# Side-chain substitutions in a nanobody directed at Elongin-B

Elongin-B is a ubiquitin-like protein that partners Elongin-C in cullin-based ubiquitin ligases. The site considered here comprises an exposed β-strand and a neighbouring helix, and the binder is a nanobody of 119 residues. All structures and outcomes below are computed, and none rests on measurement.

Target sequence: MTQSYQDVFLMIRRHKTTIFTDAKESSTVFELKRIVEGILKRPPDEQRLYKDKQLLDEDGKTLGECGFTSQTARPQAPATVVLDLYS

Starting nanobody: QVQLVESGGGLVQPGGSLRLSCAASGSTYPMDEMGWYRQAPGEQRESVASMDSGGYTKYADSVKGRFTISRDNAKNTVALQMNSLKPEDTAVYYCHAERRIGSIWIAYWGQGTQVTVSS

In silico complex, binder last:
């Protein structure tokens, strides 16, 4: 058994920057914001993340609870997360 | 935040030359790959040339022998020397850069610079 059904592959897009990363379905929205923080140096409270134009407004929800699945967020076709940054 | 700033586009006659330049401003680290893409009206964006941090280059078949990519890793800059230009080279040219951090990778795009080859 070489396949993990708990991994989701994400494309986090803002302006002319795209971050490609994997995560667990059990990872939280907050944990995803921490990854973004490490790269863009903006804290989670300045970040808004969107799936399909819907704000992911509960930092404690898992990516799976937000609708990201290993079947739809694949390495060759990652799911899109739109990032907005504000002060 | 990292921004790619392009320069050097313009209008040139067939057989002429142009040199495109791009700098990755705001970066405190060298890019793992830098290069150029182009897109003509109604066409898909295509890779033109790229160079990794070790100096390995790739070129589209249509530009081999005419275009030369170079980098300055310390300044995070990339340049494209375009010689023997043809009308089919007319396109918007985009600087592209990639950074890898473990299993994460980040792609950056410039705003594009127009290259027009016509009499």
């Amino acid at each position: 058994m070489t396949q993990s059904y708990q991994d989701v592959f994400l494309m986090i897009r803002r302006h002319k920057t795209t971050i490609f990363t994997d995560a667990k379905e059990s990872s939280t929205v907050f944990e995803l914001k921490r990854i973004v923080e490490g790269i863009l140096k903006r804290p989670p409270d300045e970040q808004r993340l969107y799936k399909d134009k819907q704000l992911l407004d509960e930092d404690g929800k898992t990516l799976g609870e937000c609708g990201f699945t290993s079947q739809t967020a694949r390495p060759q076709a990652p799911a899109t997360v739109v990032l907005d940054l504000y002060s | 935040q990292v921004q790619l700033v392009e320069s050097g586009g313009g209008l040139v006659q067939p057989g002429g030359s142009l040199r495109l330049s791009c700098a990755a401003s705001g970066s405190t680290y060298p890019m793992d790959e830098m290069g150029w893409y182009r897109q003509a009206p109604g066409e898909q964006r295509e890779s033109v040339a790229s160079m990794d941090s070790g100096g390995y280059t790739k070129y589209a078949d249509s530009v081999k022998g005419r275009f030369t990519i170079s980098r300055d890793n310390a300044k995070n800059t990339v340049a494209l020397q375009m010689n023997s230009l043809k009308p089919e080279d007319t396109a918007v040219y985009y600087c592209h850069a990639e950074r890898r951090i473990g299993s994460i990778w980040i792609a950056y795009w410039g705003q594009g610079t127009q290259v027009t080859v016509s009499s």

Residues are numbered sequentially along each chain, without an antibody numbering scheme. The target's strand runs from T17 to D22, preceded by the loop residue K16 and flanked by R14, while the helical part of the site includes I35, I39 and L40.

The nanobody lays its third complementarity-determining region (CDR3) along this strand. Its W105, A107 and framework residue W109 form backbone hydrogen bonds with target F20, T18 and K16, respectively, and its I104 and I106 reach target I39. All substitutions fall within CDR3. Each variant is built on and compared with the current lead, initially the starting design.

## W105I

Binder W105 pairs with the backbone of target F20 and rests against that residue. For predicted binding to the target, W105I is beneficial, and the variant becomes the current lead. Isoleucine preserves both interactions, although binder I104 loses touch with target T21. The contacts do not explain the gain, but a β-branched residue may better support the extended backbone needed for strand pairing.

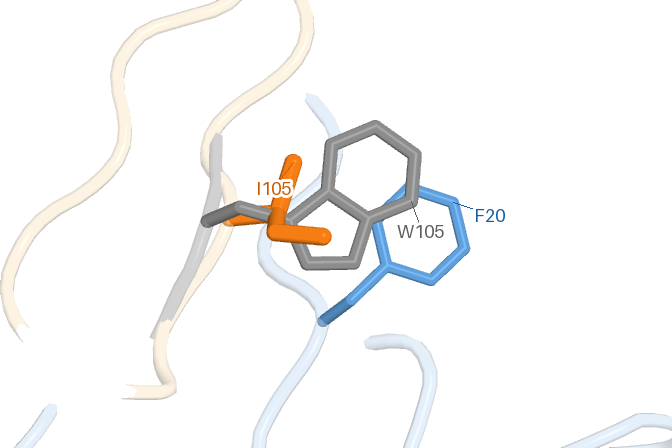
W105I beside target F20, with the old side chain in gray, the new one in orange and target residues in blue. Here and below, any dashes link polar atoms that lie close in one sampled model; the text goes by what most predictions agree on, which may be fewer bonds.

## I106N

Binder I106 lies against target I19 and I39, between strand and helix. As a variant of the current lead, I106N is predicted to be a much weaker binder. The nanobody adopts a different pose, in which asparagine only grazes I19. A polar amide is probably a poor partner for two aliphatic side chains, which cannot satisfy its hydrogen-bonding groups.

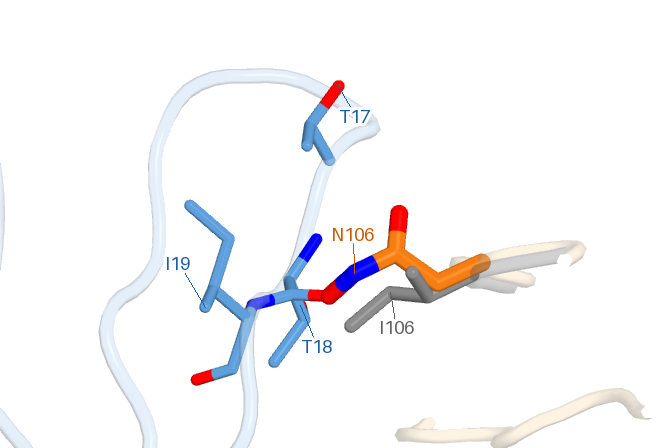
I106N with target T17, T18 and I19, the old binder superimposed on the new pose.

## I106Y/A107R

This pair replaces binder I106, in contact with target I19 and I39, and A107, backbone-bonded to target T18. In the model, I106Y/A107R seems to diminish affinity sharply. The pose changes: Y106 meets target F9, F20, T21 and P75, hydrogen-bonding to the P75 backbone, while R107 pairs with F20 instead of T18. The tyrosine may be too large for the original site, although arginine could also drive the shift.

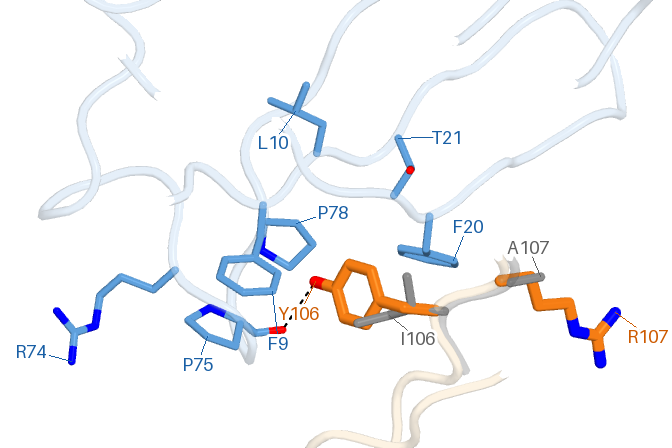
I106Y/A107R with target residues including F9, F20, T21 and P75, the old binder superimposed on the new pose.

## S103R/A107E

Binder S103 only brushes target F20 and D22, and A107 engages target T18 through its backbone. For binding to the target, S103R/A107E is computed to be beneficial, and both substitutions are carried forward. R103 forms a salt bridge with D22, while E107 retains the backbone bond and adds contact with F20. Both longer side chains reach partners that their predecessors scarcely used, so either could account for the gain.

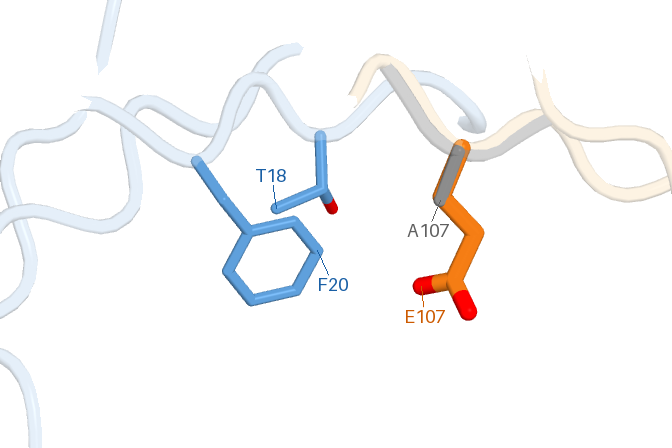
A107E beside target T18 and F20.

## E107S/Y108W

In the current lead, binder E107 bonds to target T18 and leans on F20, while Y108 covers target T17. The E107S/Y108W variant is expected to be a weaker binder. Serine keeps the backbone bond but no longer reaches F20, and tryptophan gains no partner beyond T17. A hydrogen bond between binder Q1 and target R14 also disappears. The shorter reach at 107 may contribute, but it is not tested alone.

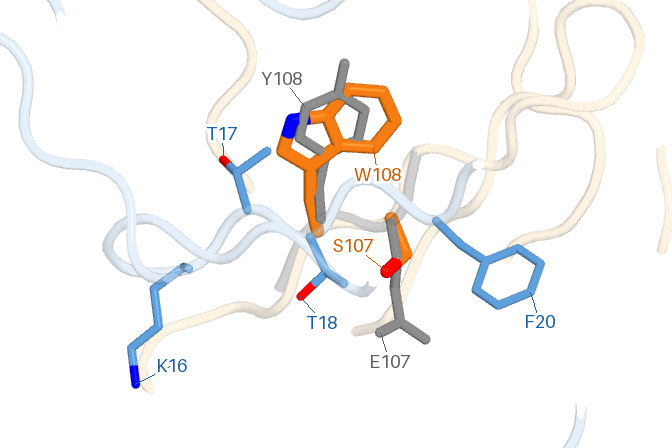
E107S/Y108W with target K16, T17, T18 and F20.

## R103N/Y108E

Binder R103 supplies the salt bridge to target D22, and Y108 sits against target T17. R103N/Y108E seems to leave predicted affinity essentially intact, and the current lead is retained. Asparagine hydrogen-bonds to D22, and glutamate both touches and hydrogen-bonds to T17. The new bond may offset the loss of charge pairing. Binder Q1 again releases target R14, which suggests that this contact is dispensable.

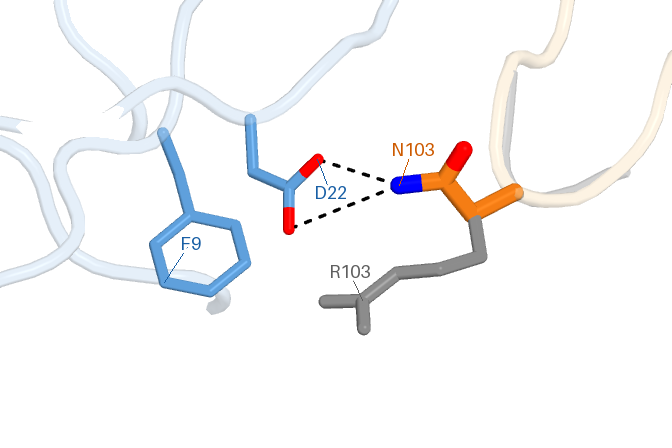
R103N near target F9 and D22.

## E107Y/Y108R

The residues replaced here are binder E107, which contacts target T18 and F20, and Y108, which contacts target T17. For modelled binding, E107Y/Y108R is very harmful. The backbone bond to T18 and the contact with T17 survive, but the F20 contact and the bond from binder Q1 to target R14 do not. Exchanging an acid for a base near target R14 and K16 may be electrostatically unfavorable, although the two substitutions cannot be separated.

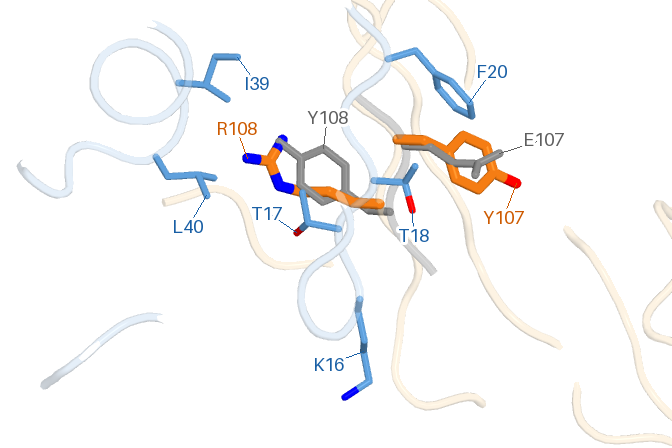
E107Y/Y108R with target residues including K16, T17, T18 and F20.

## R103Y

Binder R103, paired with target D22, is now replaced alone. As a variant of the current lead, R103Y is a far weaker binder in the prediction. The ring rests against D22 without forming a salt bridge or hydrogen bond, and binder Q1 loses its bond to target R14. The carboxylate apparently needs a polar partner, such as arginine or asparagine, more than it needs aromatic cover.

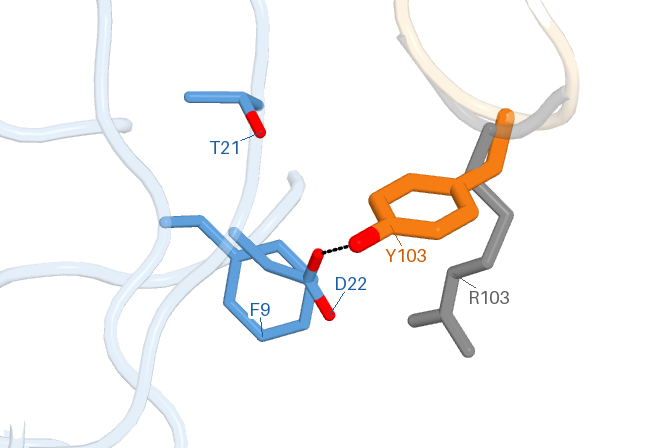
R103Y with target F9, T21 and D22.

## I106V/Y108H

Binder I106 spans target I19 and I39, while Y108 lies over target T17. I106V/Y108H seems to enhance computed affinity, and this variant becomes the current lead. Valine keeps I19 but falls short of I39, and histidine adds a hydrogen bond to T17 while staying close against it. That bond is a plausible source of the gain, with valine preserving a β-branched hydrophobe at 106, but neither effect is isolated.

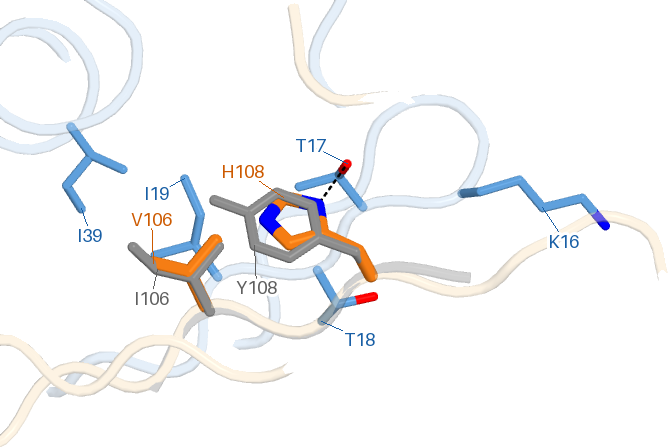
I106V/Y108H with target residues including T17, I19 and I39.

## R103K

Binder R103 still forms its salt bridge with target D22. For predicted binding, R103K is inconsequential, and arginine is kept. Lysine lies against D22 and reproduces the salt bridge, suggesting that a flexible cation can serve here without a guanidinium group.

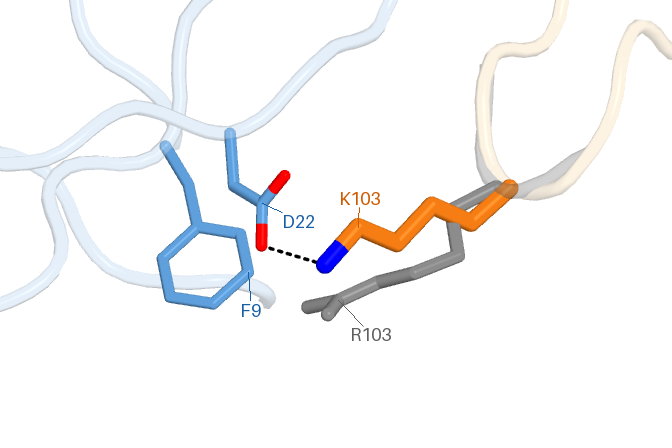
R103K near target F9 and D22.

## I105G/E107Y

Binder I105 and E107 both touch target F20, and their backbones pair with F20 and T18, respectively. The I105G/E107Y variant is modelled as a much weaker binder. Both backbone bonds persist and tyrosine touches F20, but glycine has no side chain to set against the ring. Glycine may also loosen the strand. However, E107Y has now appeared in two poor variants and could share responsibility.

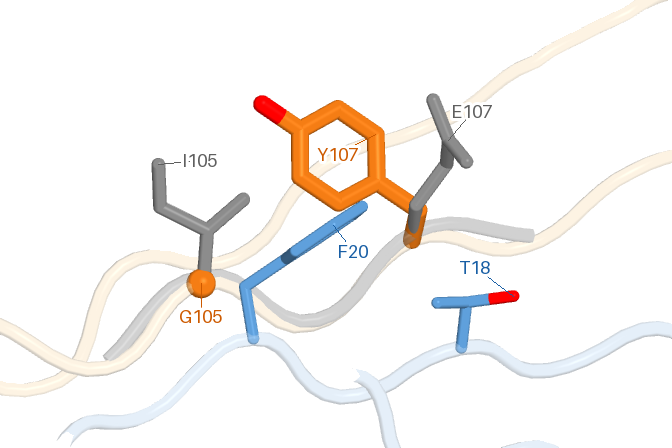
I105G/E107Y with target T18 and F20.

## I101G

Binder I101 makes only marginal contact with target I39. I101G seems to diminish predicted affinity severely. Glycine has no persistent contact with the target, but so small a change at the interface hardly explains the result. The isoleucine may instead help to hold CDR3 in shape.

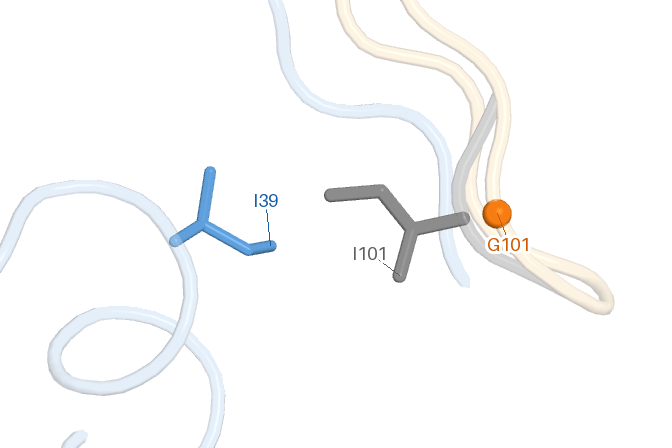
I101G near target I39.

## R103Y in the I106V/Y108H background

Tyrosine again replaces binder R103, the partner of target D22, this time in the updated lead. For computed binding, R103Y is highly harmful. The ring now only skims target M1 and F20, and the salt bridge is gone. A similar penalty in both backgrounds supports the inference that D22 needs a polar partner.

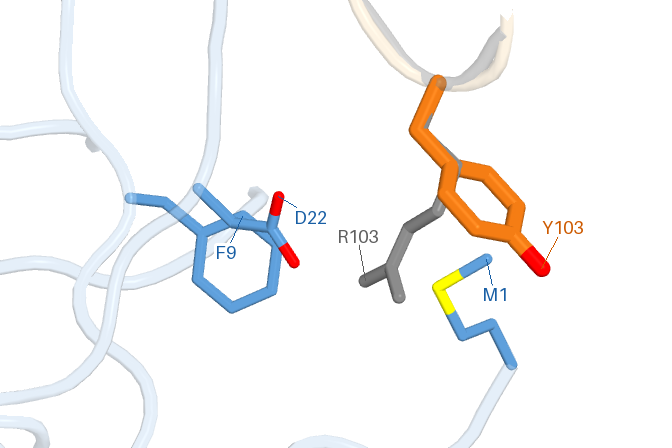
R103Y with target M1, F9 and D22.

## I104V/I105W

Binder I104 contacts target T21 and I39 in the current lead, and I105 bonds to and rests against target F20. I104V/I105W is predicted to be a weaker binder. All these interactions remain, and binder I101 even settles against I39, so the contacts do not explain the decline. It agrees with the earlier preference for isoleucine over tryptophan at 105, although the smaller valine may also contribute.

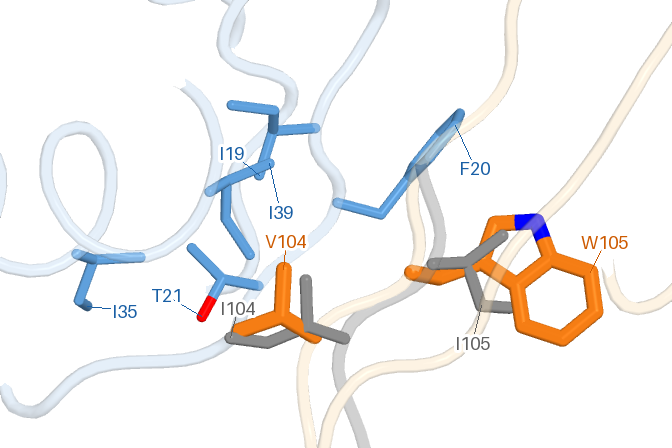
I104V/I105W with target residues including F20, T21 and I39.

## I105D/V106P

Binder I105 engages the backbone and side chain of target F20, and V106 abuts target I19. I105D/V106P seems to diminish modelled affinity drastically. No reliable pose emerges, so new contacts cannot be assigned. Aspartate would put a charge beside an aromatic ring, and proline constrains the backbone and lacks an amide hydrogen. Either could disturb the strand pairing.

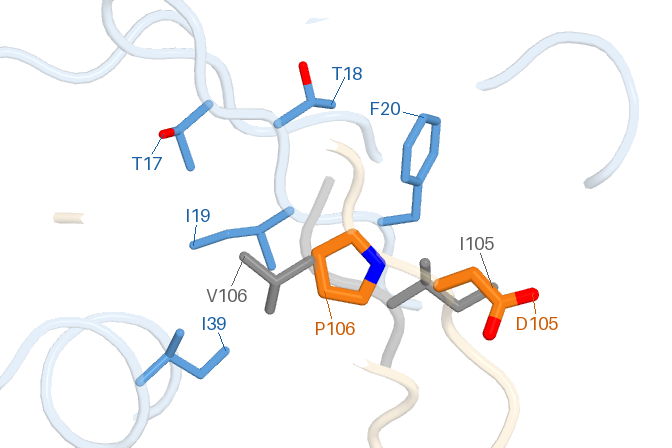
I105D/V106P superimposed on the earlier design's pose, with target residues including I19 and F20.

## I104F

Binder I104 sits between target T21 and I39. For predicted binding, I104F is harmful. Phenylalanine retains both partners and extends to target I35, so broader contact brings no benefit here. The rigid ring may fit between strand and helix less comfortably than a branched aliphatic group.

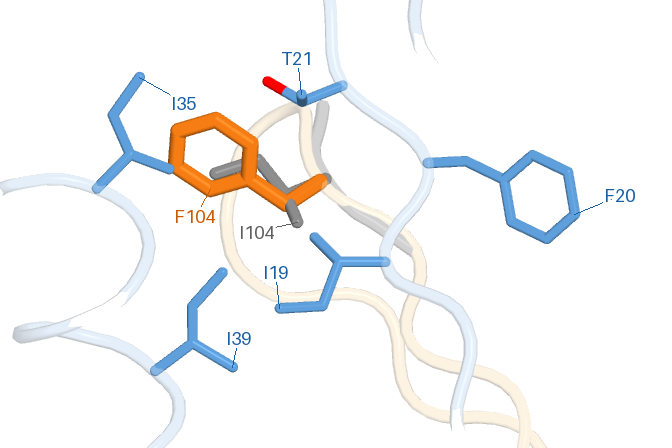
I104F with target residues including T21, I35 and I39.

## I101T

Binder I101, at the fringe of target I39, is exchanged for a smaller, polar residue that is also β-branched. As a variant of the current lead, I101T is expected to bind far more weakly. Like glycine, threonine makes no lasting target contact. Together, these results suggest that hydrophobic bulk matters at 101, perhaps within the loop itself, and that branching alone is insufficient.

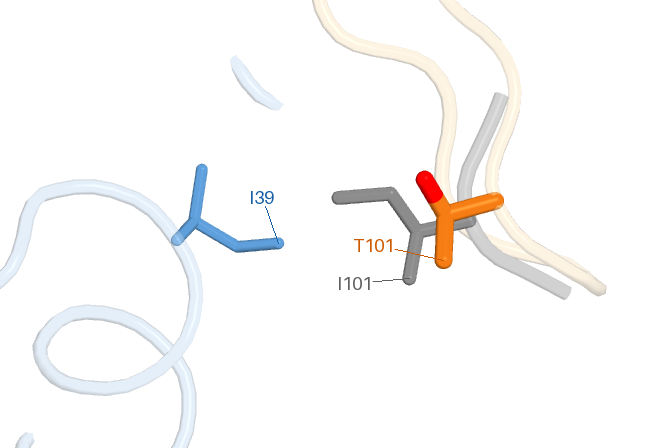
I101T near target I39.

## R103F/V106G

This pair replaces binder R103, salt-bridged to target D22, and V106, which adjoins target I19. R103F/V106G seems to diminish predicted affinity greatly. The complex cannot be modelled with confidence. Phenylalanine offers D22 no polar group and glycine offers I19 no side chain, so both are plausible causes.

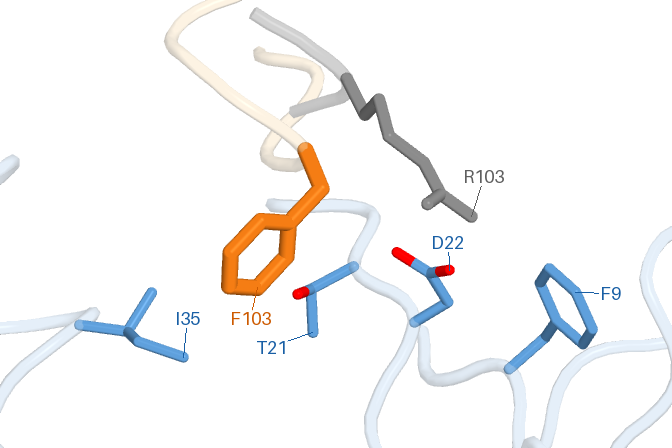
R103F with target F9, T21, D22 and I35.

## The S103R/W105I/I106V/A107E/Y108H design

The best design overall carries these five substitutions. It is predicted to bind far better than the starting nanobody, and its interface is modelled with confidence.

Final nanobody: QVQLVESGGGLVQPGGSLRLSCAASGSTYPMDEMGWYRQAPGEQRESVASMDSGGYTKYADSVKGRFTISRDNAKNTVALQMNSLKPEDTAVYYCHAERRIGRIIVEHWGQGTQVTVSS

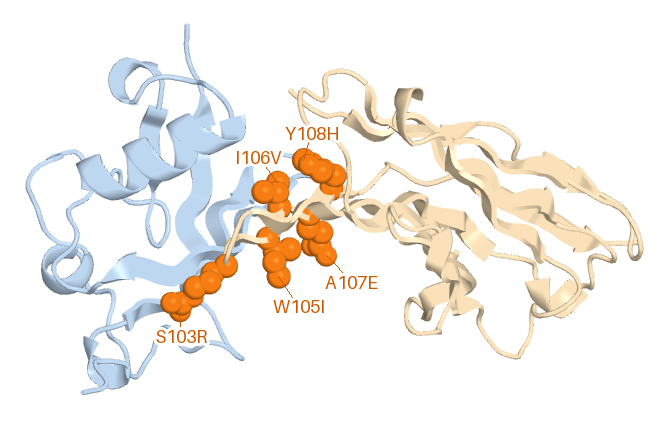
The final complex, with the target in pale blue, the binder in pale orange and side chains that differ from the start as orange spheres.

## What Elongin-B asks of a binder

The predictions favor an extended segment whose positions 105, 107 and 109 pair with the backbone of target F20, T18 and K16. These bonds are not sufficient, since poor variants also keep them, and side chains largely decide the result. The favored hydrophobes are branched and aliphatic: isoleucine at binder 104 against target T21 and I39, isoleucine at 105 against F20, and valine or isoleucine at 106 against I19. Isoleucine is also preferred at 101, despite its slight contact.

Polar partners are favored towards the ends of the strand. Arginine or lysine at binder 103 complements target D22, and asparagine is tolerated alongside Y108E. Glutamate at 107, reaching target F20, and histidine at 108, hydrogen-bonding to T17, belong to the best design, although each arrived with another substitution.

The predictions disfavor aromatic residues at binder 103 and 104, tryptophan at 105, asparagine at 106, and glycine or threonine at 101. Glycine, aspartate or proline as tried at 105 and 106, and tyrosine at 106 or 107, also warrant caution, though that evidence comes only from paired substitutions.